Target, a RelE family toxin of a type II toxin-antitoxin system from an unclassified Frankia: MKYTFRWRERAVRQLRAIPQPTALALLRALSLLGDDPRRPGSQVKKLAGHEDRYRLRVGDHRLLYEMDDGVLVVLAVGVGHRREVYCGM

Starting nanobody, 115 residues, numbered sequentially along the chain rather than by an antibody scheme: QVQLVESGGALVQPGGSLRLSCAASGFSGGIILERWYRQAPGKEREWVAGMITILDYTSYEDSVKGRFTISRDDARNTVYLQMNSLKPEDTAVYYCNVLHSRDYWGQGTQVTVSS

Here is the predicted structure of the unmutated complex.
């Protein structure tokens, strides 16, 4: 099933602020979610306490997204090994 | 339905210029990457140029840097490859590729650089 991507302004600024090879790796990993952006795996984790919110991990970087009626909304991009570049927001 | 349609391929003399177009239809936004690939007879398809659409960042294969320019017209939902100073080794079928939720490919357009 098809979905589109939407990016919050903060997420775009955060993506632009990281090295371009790392940004490309995150974008490639985002596309590799394919038809099932909700499927758990080594890189994808569903976040508790939120409706349909997920974290995609590539190396030291993380991409936070939500699924909203056929749209994958990218909320934030950041560096965070354990916790929590986007926690408390 | 998603479609990518390339155009602009032609026979041209060395040193000449061409502009390839890739018209996209059926997308509802959210394009991540736009790329051009080429395939010469008997060779593997190779990446030529790409654009990280959301960052407006472009990159090029070394042999085309300074000669080729990828660009986008948002109003027409079309990606271009401006090719200048063409050489015989640029002869190939050129393919448009768009990364959205998956890879999408066009049918290809033939570029021939020959005296």
């Amino acid at each position: 099933m098809k979905y589109t991507f939407r990016w919050r302004e903060r997420a775009v600024r955060q993506l632009r602020a990281i090295p371009q090879p790392t940004a490309l790796a995150l974008l490639r990993a985002l596309s590799l979610l394919g038809d099932d952006p909700r499927r758990p795996g080594s890189q994808v984790k569903k976040l508790a306490g939120h409706e349909d919110r997920y974290r995609l991990r590539v190396g030291d970087h993380r991409l936070l997204y939500e699924m909203d009626d056929g749209v994958l909304v990218v909320l934030a991009v950041g560096v965070g090994h354990r916790r929590e570049v986007y926690c408390g927001m | 339905q998603v479609q990518l349609v390339e155009s602009g391929g032609a026979l041209v003399q060395p040193g000449g210029s061409l502009r390839l177009s890739c018209a996209a239809s059926g997308f509802s936004g959210g394009i991540i990457l736009e790329r051009w690939y080429r395939q010469a007879p008997g060779k593997e398809r190779e990446w030529v140029a790409g654009m990280i659409t959301i960052l407006d960042y472009t990159s090029y294969e070394d042999s085309v840097k300074g000669r080729f320019t990828i660009s986008r017209d948002d109003a027409r939902n079309t990606v271009y490859l401006q090719m200048n100073s063409l050489k015989p080794e640029d002869t190939a079928v050129y393919y448009c590729n768009v990364l959205h939720s998956r890879d999408y490919w066009g049918q290809g357009t033939q570029v021939t650089v020959s005296s």

The site lay near the toxin's N-terminus, taking in the strand from Thr4 to Trp7 and helical stretches between Val12 and Asp35. No binder described here was made or tested; all structures and binding effects are predictions. Every mutation was in the nanobody, and each variant was built on and compared with the current lead, initially the starting design.

Mutating Leu33 to Tyr and Arg35 to His in CDR1 gave a variant that came out behind in the prediction. Neither it nor the starting design had a reliable pose, so no contact could explain the difference.

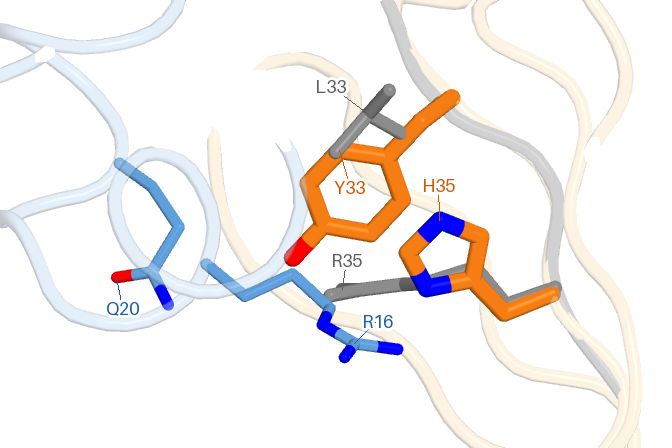
Leu33 to Tyr and Arg35 to His near target Arg16 and Gln20, with the old binder laid onto the new pose, old side chains gray, new ones orange and target residues blue. Each close-up shows one of several predicted models, with close polar atoms joined by dashes; only those that persist from model to model count as bonds in the text.

With Gly29 to Asn in CDR1, plus Ile52 to Arg and Tyr57 to Asn in CDR2, the nanobody was predicted to bind more weakly. Its placement stayed uncertain, leaving the cause open.

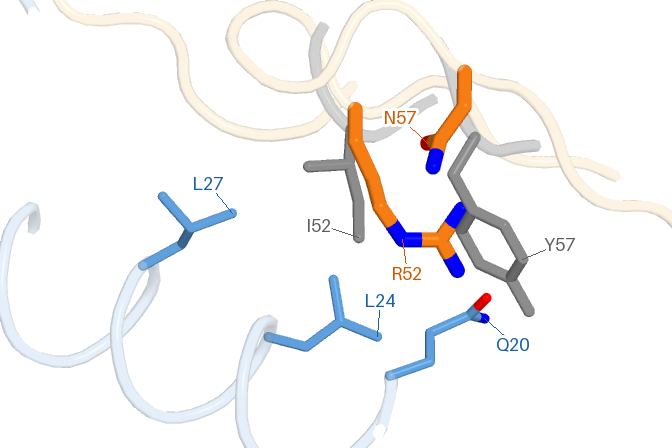
Ile52 to Arg and Tyr57 to Asn, with target Gln20, Leu24 and Leu27.

Gly30 to Ser in CDR1 and Ser101 to Thr in CDR3 came out ahead in the prediction and became the current lead. A credible pose emerged: Ser30 formed a backbone-to-backbone hydrogen bond with target Phe5, while Thr101 rested against target Tyr3, Phe5 and Gly34. Threonine's extra methyl group may have helped it fit there, though this variant could not separate the two mutations.

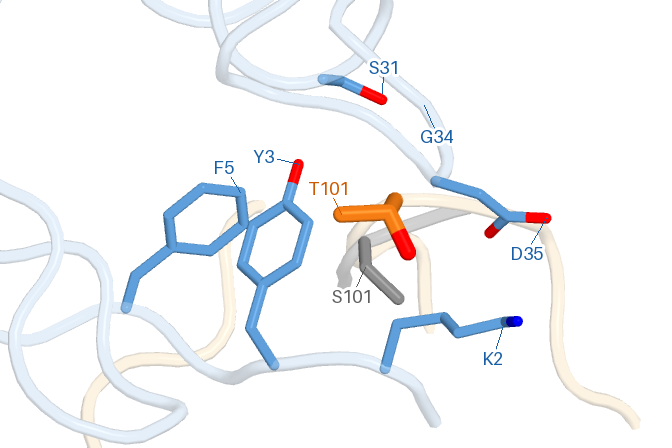
Ser101 to Thr among target Tyr3, Phe5, Gly34 and Asp35.

Ser28 to Phe and Gly29 to Phe in CDR1, with His100 to Tyr in CDR3, fell behind in the prediction. In the current lead, Ser28's backbone had hydrogen bonded to target Thr4, and Gly29 had grazed the strand. His100 had lain against target Met1 and Phe5, its backbone bonding to target Ser31. The variant had no dependable pose, perhaps because the larger rings crowded this close approach.

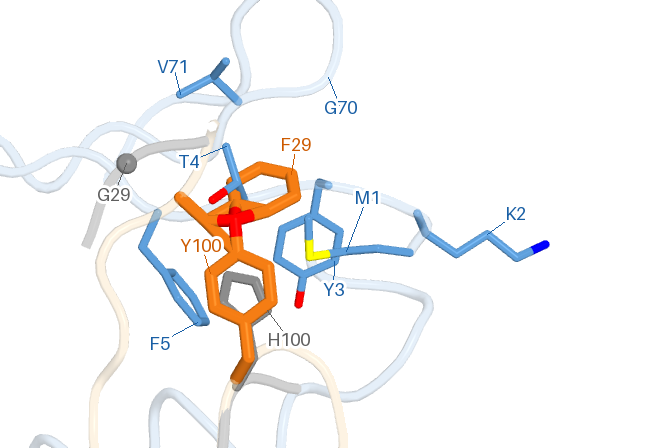
His100 to Tyr and Gly29 to Phe, laid onto the earlier pose beside target Met1 to Phe5.

Predicted binding also weakened with Gly29 to Tyr in CDR1 and Leu99 to Phe in CDR3. Gly29 had sat lightly by target Thr4 and Phe5, and Leu99 against target Ser31. The pose became uncertain, and either ring could have been responsible.

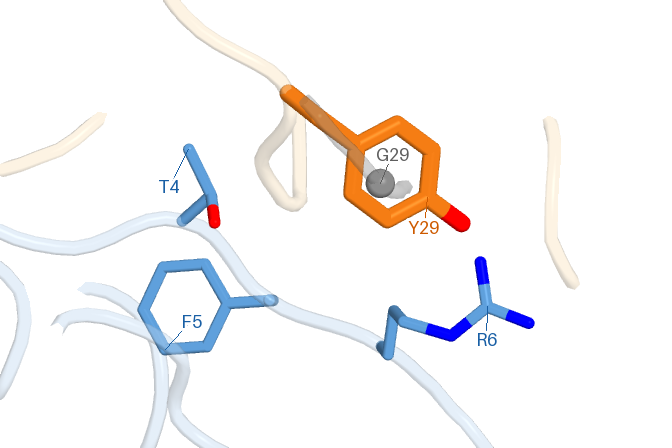
Gly29 to Tyr near target Thr4, Phe5 and Arg6.

Ile32 to Trp, alone in CDR1, was predicted to bind more weakly. Isoleucine had nestled against target Phe5 and Ser31, whereas the tryptophan variant could not be placed reliably. The indole was probably too large for that space.

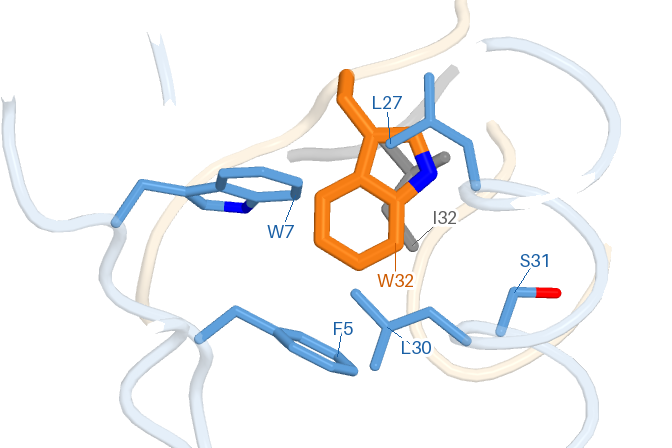
Ile32 to Trp among target Phe5, Trp7, Leu27, Leu30 and Ser31.

Thr101 to Val in CDR3 came out behind in the prediction. The pose that had held threonine against target Tyr3, Phe5 and Gly34 was no longer well defined. Valine has nearly the same shape but no hydroxyl, suggesting that polarity mattered, although no hydrogen bond was seen to confirm it.

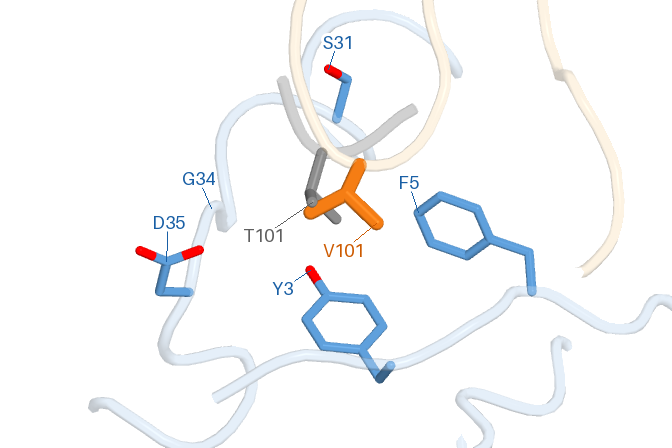
Thr101 to Val with target Tyr3, Phe5, Gly34 and Asp35.

Reverting Ser30 to Gly in CDR1 was predicted to bind more tightly, and this became the current lead. The backbone bond to target Phe5 gave way to a light touch, and the interface shifted. Nanobody Leu33 reached target Leu24, while Arg35 came near the like-charged target Arg28. In CDR2, Ile54 lost its backbone bond to target Arg16 and its contact with target Leu27, and Leu55 left target Ala23. These exchanges did not clearly explain the gain. Only Thr101 now differed from the start, so that mutation was enough to improve the prediction.

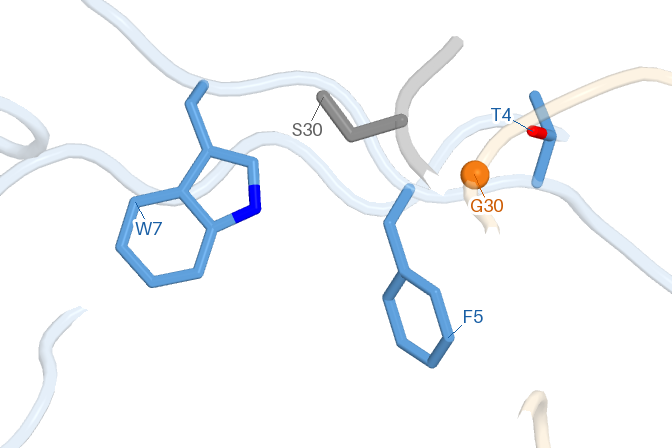
Ser30 to Gly beside target Thr4, Phe5 and Trp7.

Ser28 to Thr and Gly29 to Arg in CDR1, with Leu55 to Glu in CDR2, came out far behind in the prediction. Gly29 had been supplying the backbone bond to target Thr4, with Ser28 only skimming the target, and Leu55 had leaned on target Leu15 and Arg16. No trustworthy pose remained. Glutamate might have paired with the arginine, but its charge would suit the neighboring leucine poorly.

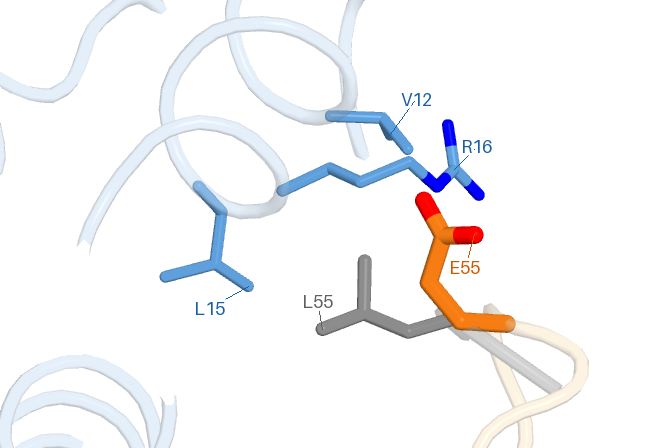
Leu55 to Glu, laid onto the earlier pose near target Val12, Leu15 and Arg16.

Combining Ser28 to Gly and Gly30 to Ile in CDR1 with Tyr57 to Trp in CDR2 made predicted binding much weaker. Gly28 and Ile30 only brushed the target, and Trp57 lay against target Gln20 as tyrosine had. Ile54 regained its bond to target Arg16, but Gly29 lost its bond to target Thr4 and Thr101 left target Gly34. A displaced CDR1 may have contributed.

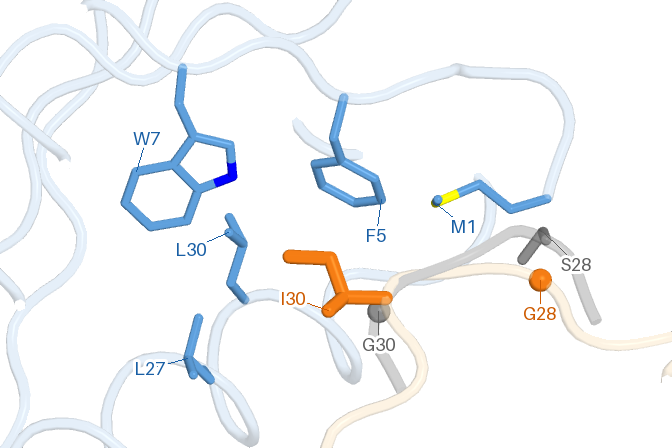
Gly30 to Ile and Ser28 to Gly near target Met1, Phe5 and Trp7, with the old binder laid onto the new pose.

Leu55 to Arg and Tyr57 to Leu, both in CDR2, were predicted to bind far more weakly. The original residues had covered target Leu15, Arg16 and Gln20, and the variant had no convincing placement. Repulsion between the new arginine and target Arg16 was one plausible cause, and loss of the aromatic ring another.

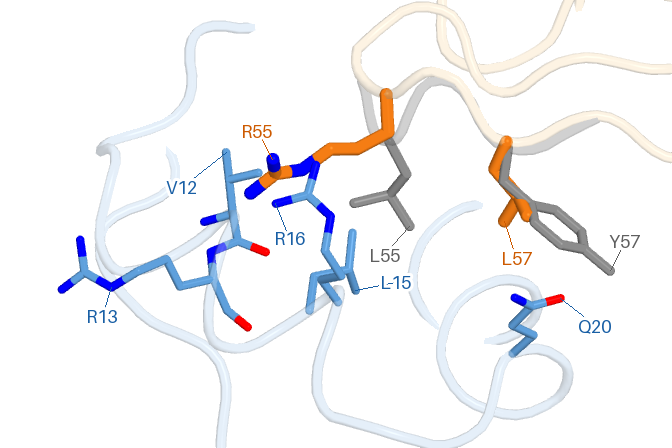
Leu55 to Arg and Tyr57 to Leu, laid onto the earlier pose by target Leu15, Arg16 and Gln20.

Tyr57 to Lys by itself in CDR2 fell behind in the prediction. Lysine scarcely reached target Gln20, against which the tyrosine had rested. Further away, Phe27 left target Met1, Gly29 lost its bond to target Thr4, and His100 left target Phe5. A flat ring against the glutamine may have steadied the whole pose better than a flexible, charged chain.

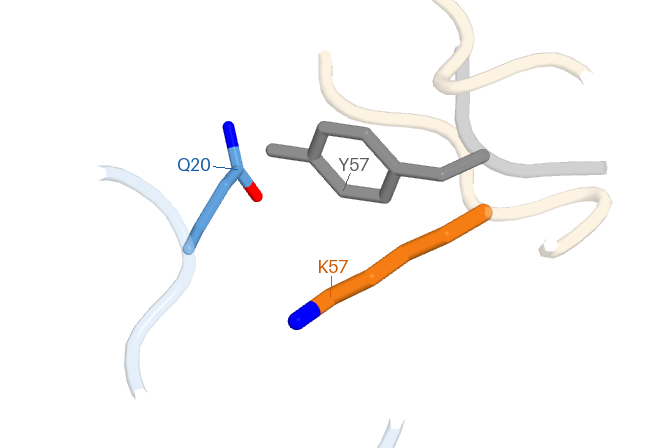
Tyr57 to Lys beside target Gln20.

Phe27 to Asn and Ser28 to His in CDR1, together with Thr101 to Ala in CDR3, left the variant far behind in the prediction. Phe27 had contacted target Met1, and Thr101 the patch around target Phe5 and Gly34. Shrinking both probably removed useful packing, but with no reliable pose the loss could not be assigned.

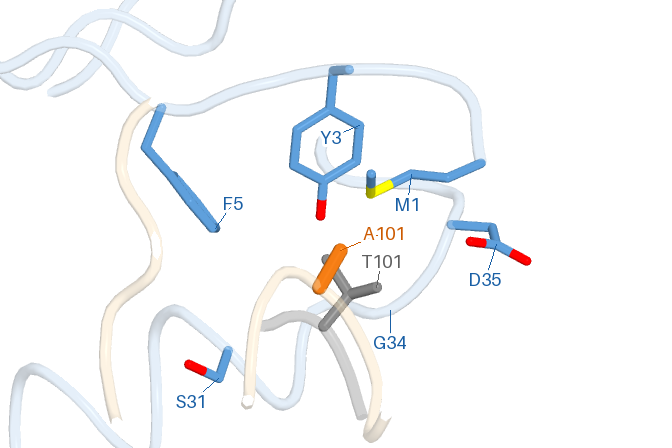
Thr101 to Ala with target Tyr3, Phe5, Gly34 and Asp35.

Gly29 to Asp in CDR1 came out about level in the prediction and was not kept. Aspartate preserved the hydrogen bond to target Thr4, though Phe27 lost touch with target Met1. That bond used the nanobody's backbone, which may be why a short side chain was tolerated.

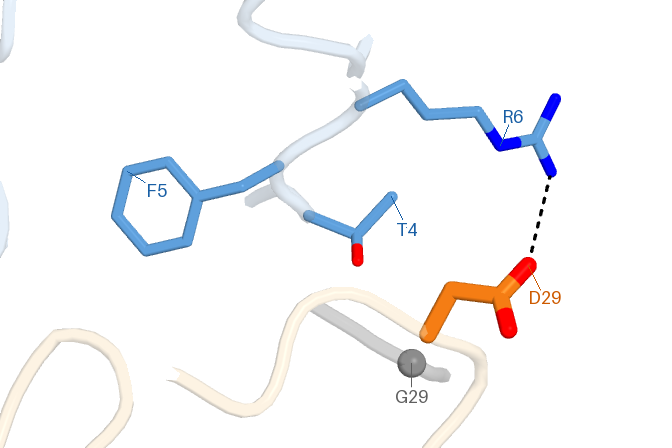
Gly29 to Asp near target Thr4, Phe5 and Arg6.

The CDR1 pair Phe27 to Ile and Gly30 to Tyr was predicted to bind much more weakly. Phe27 had met target Met1 and Gly30 had just touched the strand, but the variant's pose was unresolved. There may have been too little room for tyrosine.

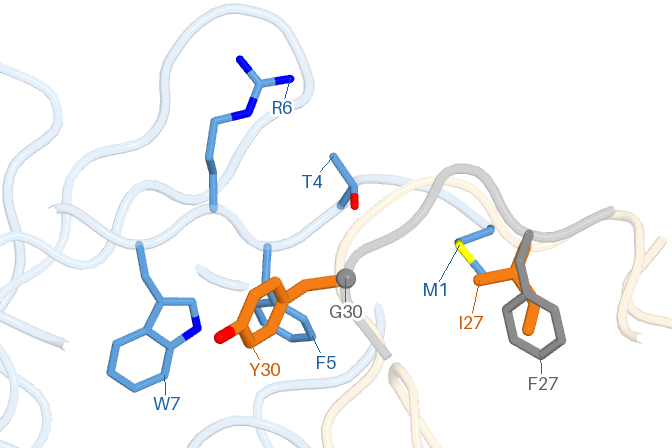
Gly30 to Tyr and Phe27 to Ile, laid onto the earlier pose near target Met1, Thr4 and Phe5.

Gly30 to Thr and Ile32 to Phe in CDR1, with Tyr57 to Ile in CDR2, came out far behind in the prediction. Thr30 hydrogen bonded to the backbone of target Phe5 and met Trp7. Phe32 added target Trp7 and Leu30 to isoleucine's contacts with Phe5, Leu27 and Ser31. However, Ile57 hardly touched target Gln20, Gly29 lost its bond to target Thr4, and Phe27 and His100 left target Met1. The local gains apparently failed to offset losses elsewhere.

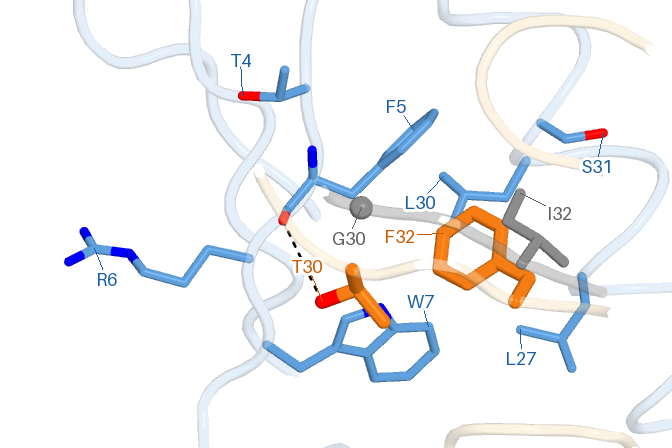
Ile32 to Phe and Gly30 to Thr with target Phe5, Trp7, Leu27, Leu30 and Ser31.

With Ile32 to Leu in CDR1, and Leu55 to Ile and Asp56 to Arg in CDR2, the nanobody was predicted to bind far more tightly and became the current lead. Leu32 kept target Phe5, Leu27 and Ser31 and also reached Leu30. Ile55 stayed on target Leu15 and Arg16, while position 56 made no lasting contact before or after. Nanobody Leu33 and Ile52 closed onto target Leu27, and Leu99 onto target Arg28, although Thr101 left target Tyr3. Leucine's different branching may have let the hydrophobic surfaces seat better, but none of these mutations was tried alone.

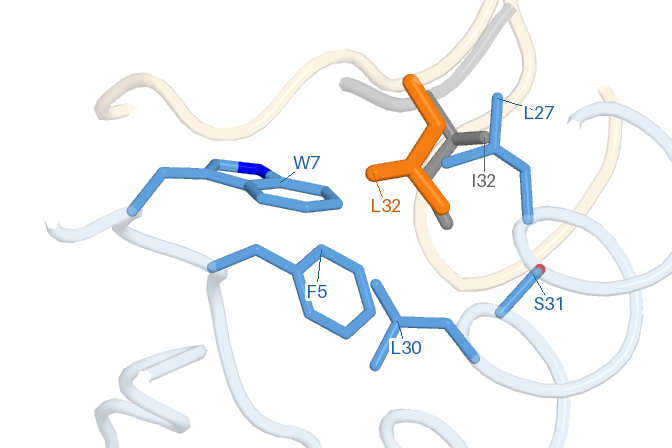
Ile32 to Leu among target Phe5, Trp7, Leu27, Leu30 and Ser31.

Gly30 to Ser in CDR1, on this new background, left predicted binding essentially unchanged and was not retained. Serine bonded to the backbone of target Phe5, and Ser28 settled against target Thr4. In exchange, Gly29 and His100 lost their hydrogen bonds to that threonine. Serine had trailed glycine earlier, so its bond to the strand gave no net advantage in either setting.

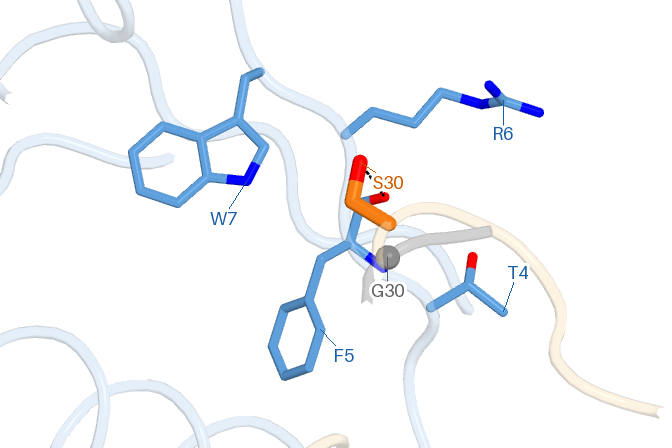
Gly30 to Ser beside target Thr4, Phe5, Arg6 and Trp7.

The best design carried Ile32 to Leu, Leu55 to Ile, Asp56 to Arg and Ser101 to Thr. It came out far ahead of the start in the prediction, with a confidently modelled interface.

Its sequence: QVQLVESGGALVQPGGSLRLSCAASGFSGGILLERWYRQAPGKEREWVAGMITIIRYTSYEDSVKGRFTISRDDARNTVYLQMNSLKPEDTAVYYCNVLHTRDYWGQGTQVTVSS

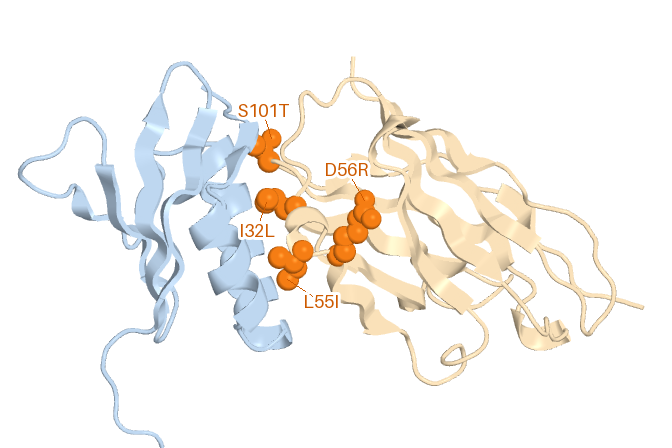
The whole final complex, with the target pale blue, the binder pale orange and side chains differing from the start as orange spheres.

The predictions favored aliphatic side chains over the target's hydrophobic face. Nanobody Leu32 sat among target Phe5, Leu27, Leu30 and Ser31, with Leu33 and Ile52 on target Leu24 and Leu27. Ile54 covered target Trp7 and Val12, Ile55 target Leu15 and Arg16, and Leu99 target Arg28 and Ser31.

Around that core, the favored design used polar and aromatic residues. Tyr57 lay against target Gln20, which also hydrogen bonded to Ser59. Gly29's backbone and His100 bonded to target Thr4, and Thr101 fitted against target Phe5, Gly34 and Asp35. Asp103 formed a salt bridge with target Arg28. Nanobody Arg35 remained close to that same arginine, a possible repulsion never examined alone.

The clearest things to avoid, from single mutations, were tryptophan at nanobody position 32, lysine at 57 and valine at 101. Bulky residues at 28 to 30 and charges at 55 also accompanied weaker predicted binding, though only in combinations. Overall, the predictions favored a compact CDR1 along the strand and modest reshaping of hydrophobic contacts over added bulk.